# Substitutions at the interface of a minibinder and a DUF1499 protein

The target is a bacterial DUF1499 domain-containing protein: MSSEQLGVKQGKLAPCPDKPNCVSSQSTSEKNGMEPISYNGTAEDALTKLKSILTNRDRTKVVEADTHYIRAEETSKLMKFVDDIEFYIDTAGEHIHFRSASRKGYSDFGVNKKRMEEIKEAFEK

The starting design is a 67-residue minibinder: DEEEELSEKERFEKEKRELEEEFEEYSNKELEEFRKAVKEVLESGEYDERSLVVMIVFIEFYNKRNQ

Co-folded model of the target and the binder:
Amino acid sequence: MSSEQLGVKQGKLAPCPDKPNCVSSQSTSEKNGMEPISYNGTAEDALTKLKSILTNRDRTKVVEADTHYIRAEETSKLMKFVDDIEFYIDTAGEHIHFRSASRKGYSDFGVNKKRMEEIKEAFEK
Amino acid sequence: DEEEELSEKERFEKEKRELEEEFEEYSNKELEEFRKAVKEVLESGEYDERSLVVMIVFIEFYNKRNQ
């Protein structure tokens, strides 16, 4: 999926393709689904915290940021593919929705899921 | 530039060393999750060249560790 098809449309991030190299908090599939990150406080504080976490990750660059949306690119050390990492801050539900997906390949051997587990853990500390 | 003087064999050995360093950082839980993912990919038959390299190196690494 090209980066031009990413972003938030009507409260939704892009769907995951039918491949194991994508995780999304808005997917109902066991293959691709994960629980969103819960946050307290303002969307602005949540956004600032997310930016700090992303900036501190290796091989990761924040490439787009708005008041309720962040996109980063991370090059997987294992697969050497660029992965797109997106967050949408849903103020109605006090959740941060996310999508992490490789641009190429079929399997990521769990890289996208592990990445999102790490980011969620860092955020919740 | 001058980095294109590596042979195909030398590039593979460099890739292998880099992957082994990555696998050495994995916990036992992470290694078992990776092994399961490799099994699933092999059973699916859906993999690209990078995945194949990753799986070959991992299988060798895992077998040596479990001797």

The site centers on two target loops, one bearing L78, M79, K80 and F81, the other Y106 and F109. Binder helices 2 and 3 surround target F109, while acidic residues on helices 1 and 2 pair with target K80 and K114. All structures and binding outcomes described here are computed, not measured.

## Helix 3 and the target loops

What the E18R+R50Y candidate is predicted to do to binding, relative to the starting design, is reduce it. Binder R18 gains hydrogen bonds to the backbone of target K77 and L78, but replaces a salt bridge to K80 with like-charge proximity. Binder Y50 still lies against target M79 and F81 but lacks the arginine's hydrogen bond to the L78 backbone. Either loss could be responsible.

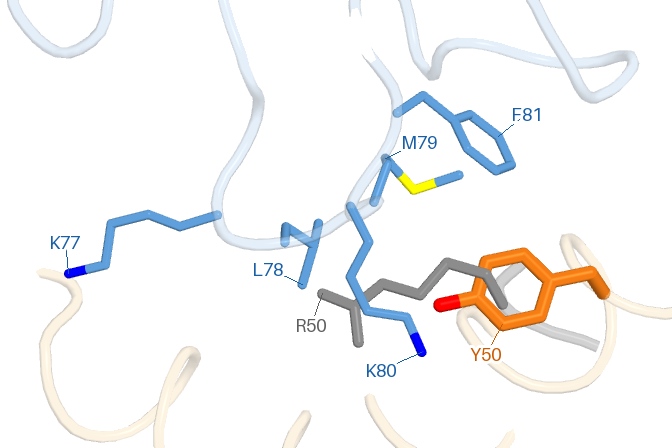
R50Y beside target K77 to F81, with the old side chain in gray, the new one in orange and target residues in blue. Only one of the repeated predictions is pictured each time, with dashes for its possible hydrogen bonds; the text counts only contacts that most of the models share.

In this binder, F34V+S51H reduces predicted binding. The smaller binder V34 gives up contact with target L78 and F109, and the binder docks differently, with position 51 meeting target K77 and L78 instead of F109.

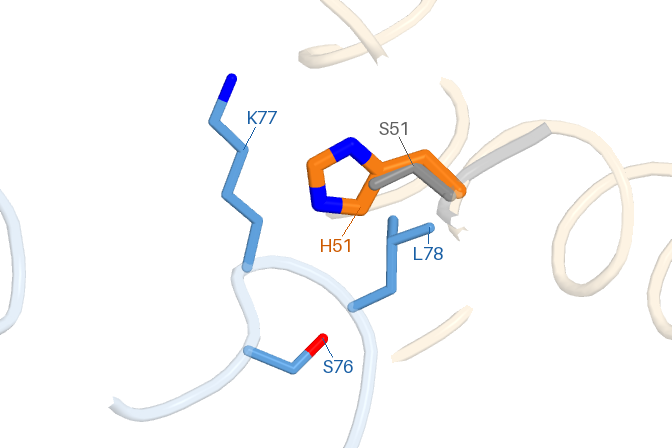
S51H near target S76, K77 and L78, with the old binder superimposed on the new pose.

The thing to know about S51H alone is that it greatly weakens the modelled interaction. Binder S51 rests against target F109, whereas the histidine candidate cannot be placed reliably. A ring may be hard to fit here, and the starting design remains the current lead.

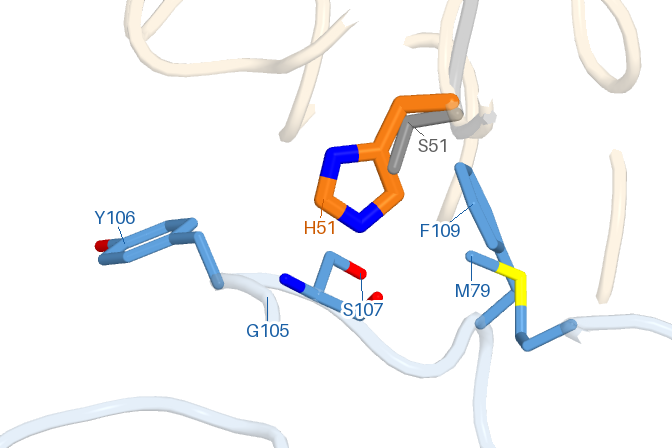
S51H superimposed on the earlier pose, near target M79, S107 and F109.

## Helix 2 and its neighbors around target F109

V41T, compared with the current lead, produces tighter predicted binding. Binder T41 keeps the contact with target F109 and adds Y106, plausibly because threonine retains valine's branched shape while better suiting a partly polar loop. Binder S44, E46 and D48 gain contacts with target Y106, K19 and F81, respectively, although the salt bridges from binder E18 and E30 lapse. V41T is carried forward.

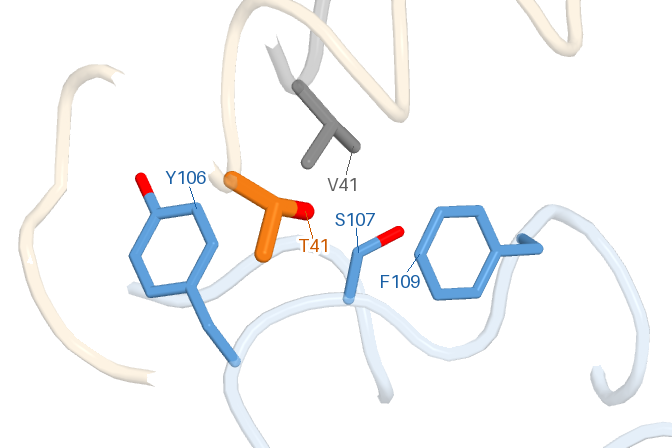
V41T beside target Y106, S107 and F109.

What E33W+S51H does to predicted binding is reduce it sharply. Binder position 33, previously without a stable contact, now meets target F109 and G110. Binder H51 presses on target M79, F81 and F109, which serine only grazes, and hydrogen-bonds to the S107 backbone. These added contacts do not explain the decline.

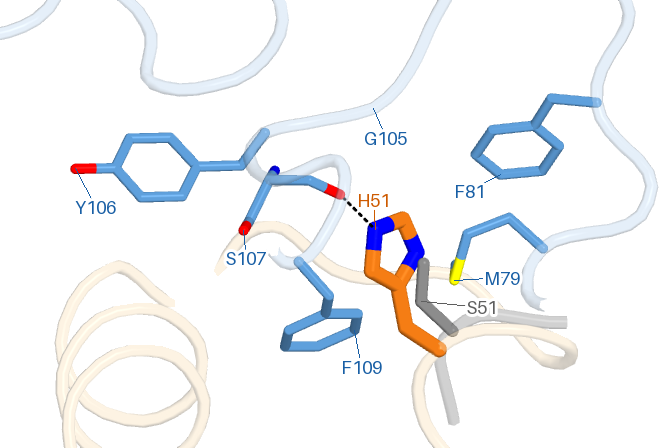
S51H among target M79, F81, S107 and F109.

In this binder, A37F+E40Q greatly reduces expected binding. In the current lead, binder A37 sits against target F109 and binder E40 skims target Y106, but the candidate has no dependable docked structure. Crowding by phenylalanine is plausible, though neither substitution is tested alone.

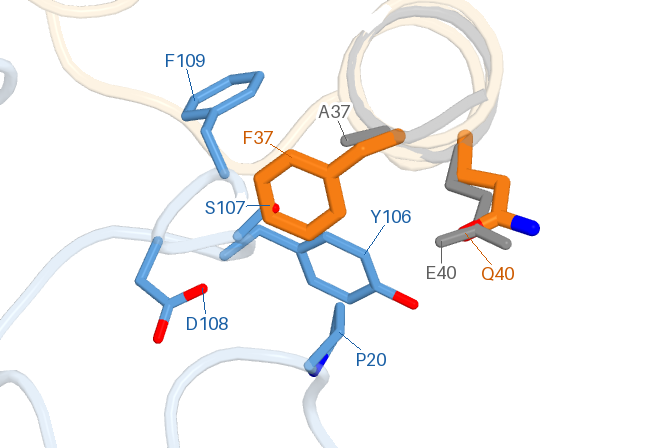
A37F+E40Q superimposed on the earlier pose, near target P20, Y106 and F109.

The main point about E40K+R50Y is that it severely weakens the predicted interaction. It reverses a binder charge near target Y106 and removes the arginine that bonds to the target L78 backbone. With the resulting placement uncertain, no new contacts can be assigned.

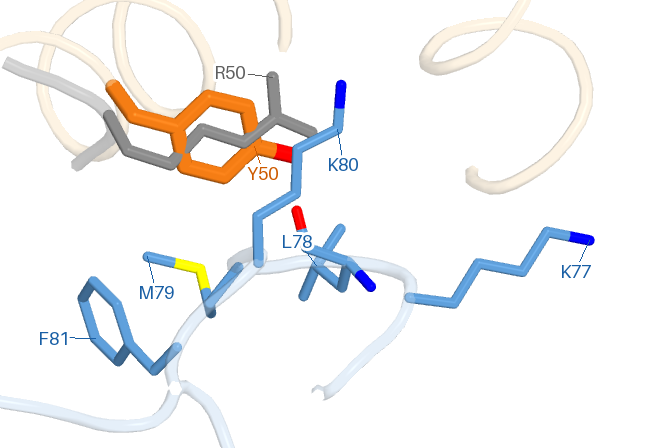
R50Y superimposed on the earlier pose, beside target K77 to F81.

## The surface facing target L78 and F109

Y26W, compared with the current lead, produces much looser predicted binding. Binder Y26, in a loop, only brushes target L78, while tryptophan makes fuller contact with it. This seemingly favorable hydrophobic contact does not account for the result.

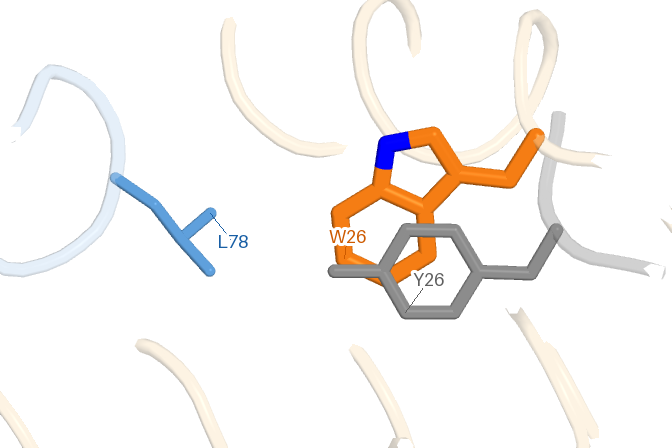
Y26W beside target L78.

What E4Y+F34V does to modelled binding is improve it. Binder position 4 has no lasting target contact before or after, and V34 retains only a light touch on target F109, losing L78. Elsewhere, binder L19, E22 and Y26 gain contact with target L78, K77 and K114, respectively, while binder E46 and D48 lose their recent gains. A smaller residue 34 may let the binder settle differently, but the substitutions are not separated. Both join V41T in the current lead.

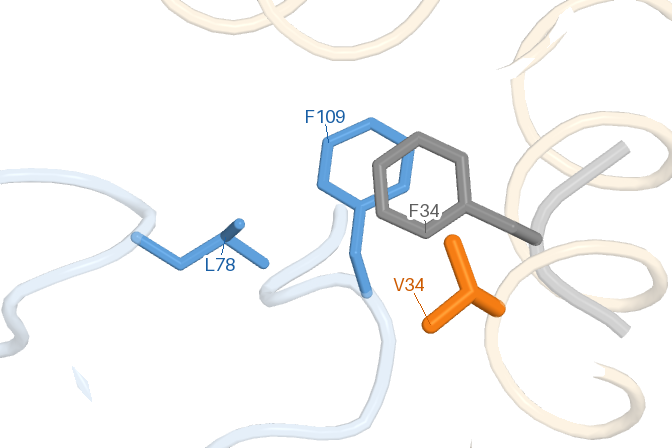
F34V beside target L78 and F109.

In this updated binder, S51H again greatly reduces predicted binding. Histidine keeps target F109 and adds M79 and a hydrogen bond to the S107 backbone. However, the binder shifts, and its E40 and R50 lose target P20 and F81, respectively, suggesting that the ring fits only at its neighbors' expense.

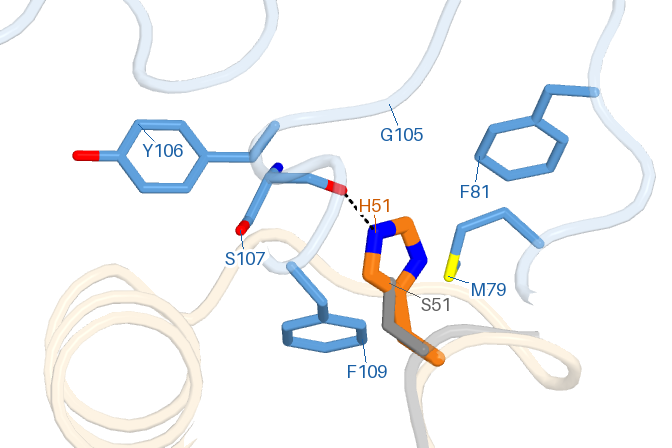
S51H near target M79, F81, S107 and F109.

The thing to know about V38L+S51V is that it strongly weakens the computed interaction. Binder L38 maintains contact with target F109, but binder V51 only grazes F109 and M79. The contacts with target P20 and F81 are lost as before, perhaps because extra bulk disturbs the fit around F109.

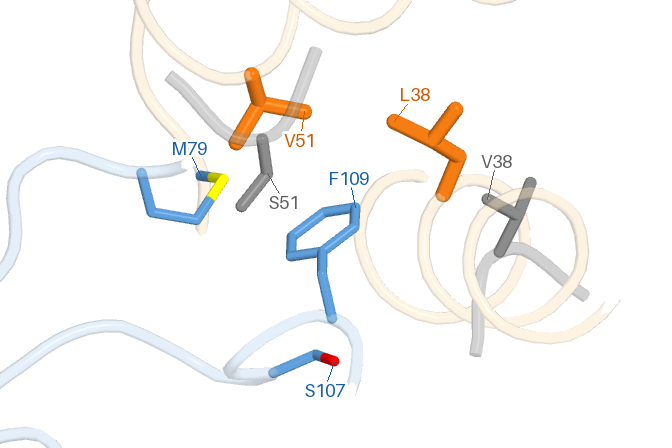
V38L+S51V around target M79, S107 and F109.

## The edge facing the target helix

E33W, compared with the current lead, produces roughly equivalent predicted binding. Binder E33 forms a salt bridge with target K113, whereas tryptophan lies along K113, K114 and E117. The new packing may just offset the lost charge pair, and the current lead is unchanged.

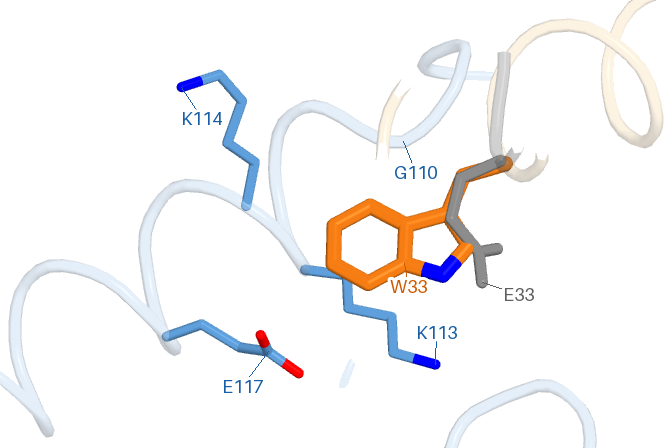
E33W beside target G110, K113, K114 and E117.

What Y26W+E33W does to predicted binding is improve it. Binder W26 spans target L78, V111 and K114, where tyrosine reaches only K114. Binder W33 again trades its salt bridge for packing along the target helix, and binder V34 closes on target F109. Since E33W alone is neutral in this background, W26 appears to supply the gain, at least alongside W33. Its earlier loss occurs with binder E4, E33 and F34 present, so its value seems to depend on context. Both tryptophans are carried forward.

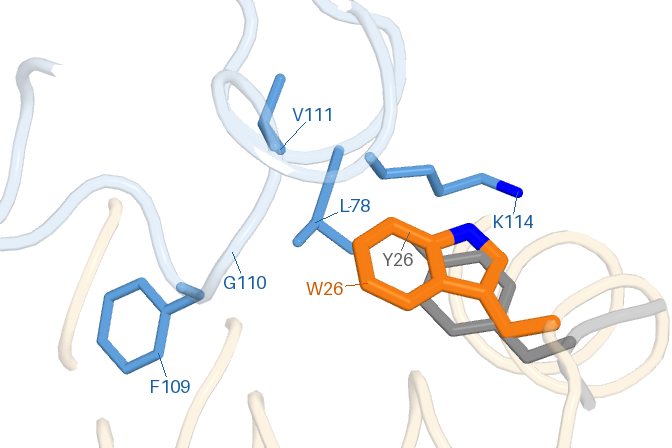
Y26W among target L78, V111 and K114.

## Binder positions 50 and 51 and the adjoining helices

In this binder, F23G+S51K drastically reduces expected binding. The original side chains contact target L78 and F109, respectively, and the candidate yields no trustworthy arrangement. Glycine removes hydrophobic surface and may loosen helix 1, while lysine brings length and charge to an apparently confined position.

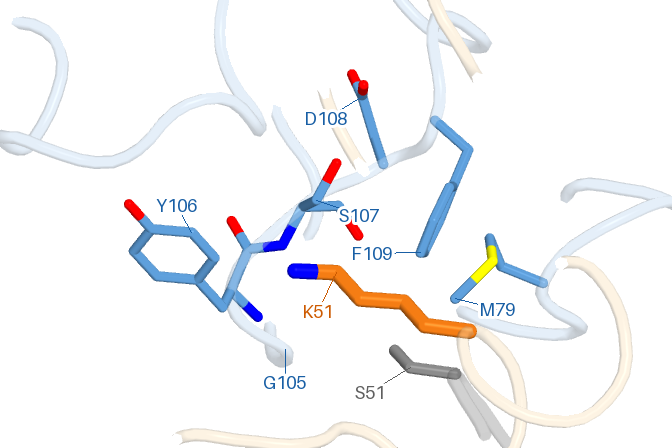
S51K superimposed on the earlier pose, near target M79, S107 and F109.

The key point about R50E is that it greatly weakens the predicted interaction. Glutamate might seem a better partner for target K80, but it forms no salt bridge and keeps only the F81 contact. The hydrogen bond to the target L78 backbone and the packing against M79 and K80 disappear. Arginine's reach and hydrogen-bond donors apparently outweigh its repulsion from K80.

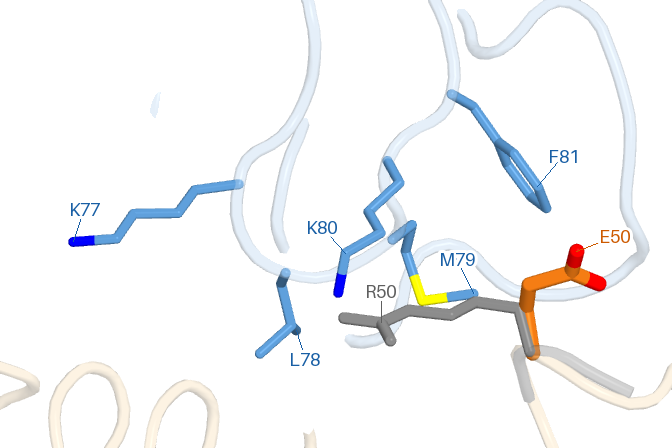
R50E beside target K77 to F81.

W33K+S51A, compared with the current lead, produces far looser modelled binding. Binder K33 exchanges aromatic packing for a salt bridge to target E117, close to the like-charged K113. Binder A51 still meets target F109, but the binder moves, separating its E30 from target K114 and its R50 from target F81. Loss of either the indole or the serine hydroxyl could contribute.

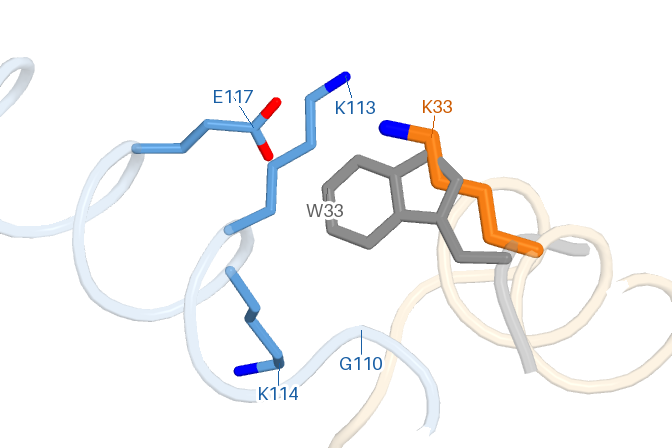
W33K beside target G110, K113, K114 and E117.

What V34S+R50Y does to predicted binding is reduce it steeply. Binder S34 replaces packing against target F109 with a hydrogen bond to its backbone. Binder Y50 preserves the bond to target L78 and contact with M79 but loses K80 and F81, and binder E30 loses its salt bridge to target K114. Backbone hydrogen bonds seem insufficient to offset these losses.

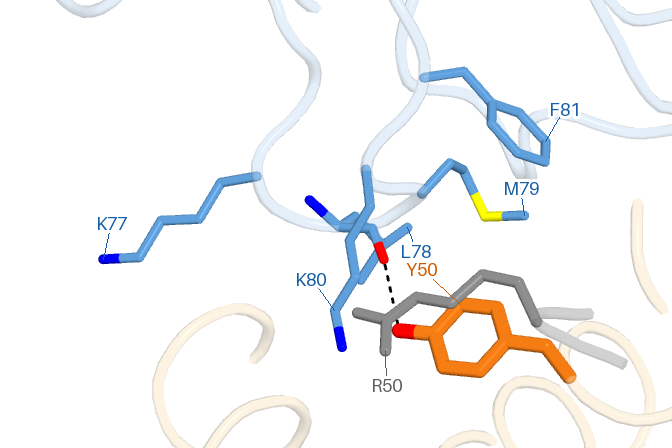
R50Y alongside target K77 to F81.

## The whole interface

The best design carries E4Y+Y26W+E33W+F34V+V41T and is predicted to bind far better than the start, with a confidently modelled interface.

Its sequence is: DEEYELSEKERFEKEKRELEEEFEEWSNKELEWVRKAVKETLESGEYDERSLVVMIVFIEFYNKRNQ

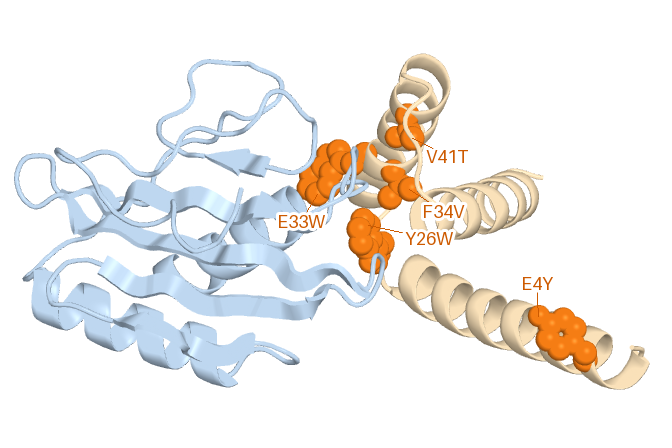
The final complex, with the target in pale blue, the binder in pale orange and side chains that differ from the start as orange spheres.

The predictions favor a close-fitting, largely nonpolar cradle for target F109, formed by binder V34, A37, V38, T41, S51, V54 and M55, with threonine preferred over valine at position 41. Binder L19, F23, W26 and V54 give target L78 hydrophobic cover. Tryptophans at binder positions 26 and 33 are favored together against the target helix, in a background containing V34. At the margins, acidic binder E15, E22 and E30 pair with target K80, K77 and K114, respectively.

The predictions also favor keeping arginine at binder position 50, where it combines a backbone hydrogen bond with packing along the target loop, and serine at position 51. Every candidate replacing either fares worse, although only R50E and S51H are tested alone. They argue against adding bulk around target F109, choosing a side chain by charge alone, or accepting a new local contact that displaces the rest of the interface.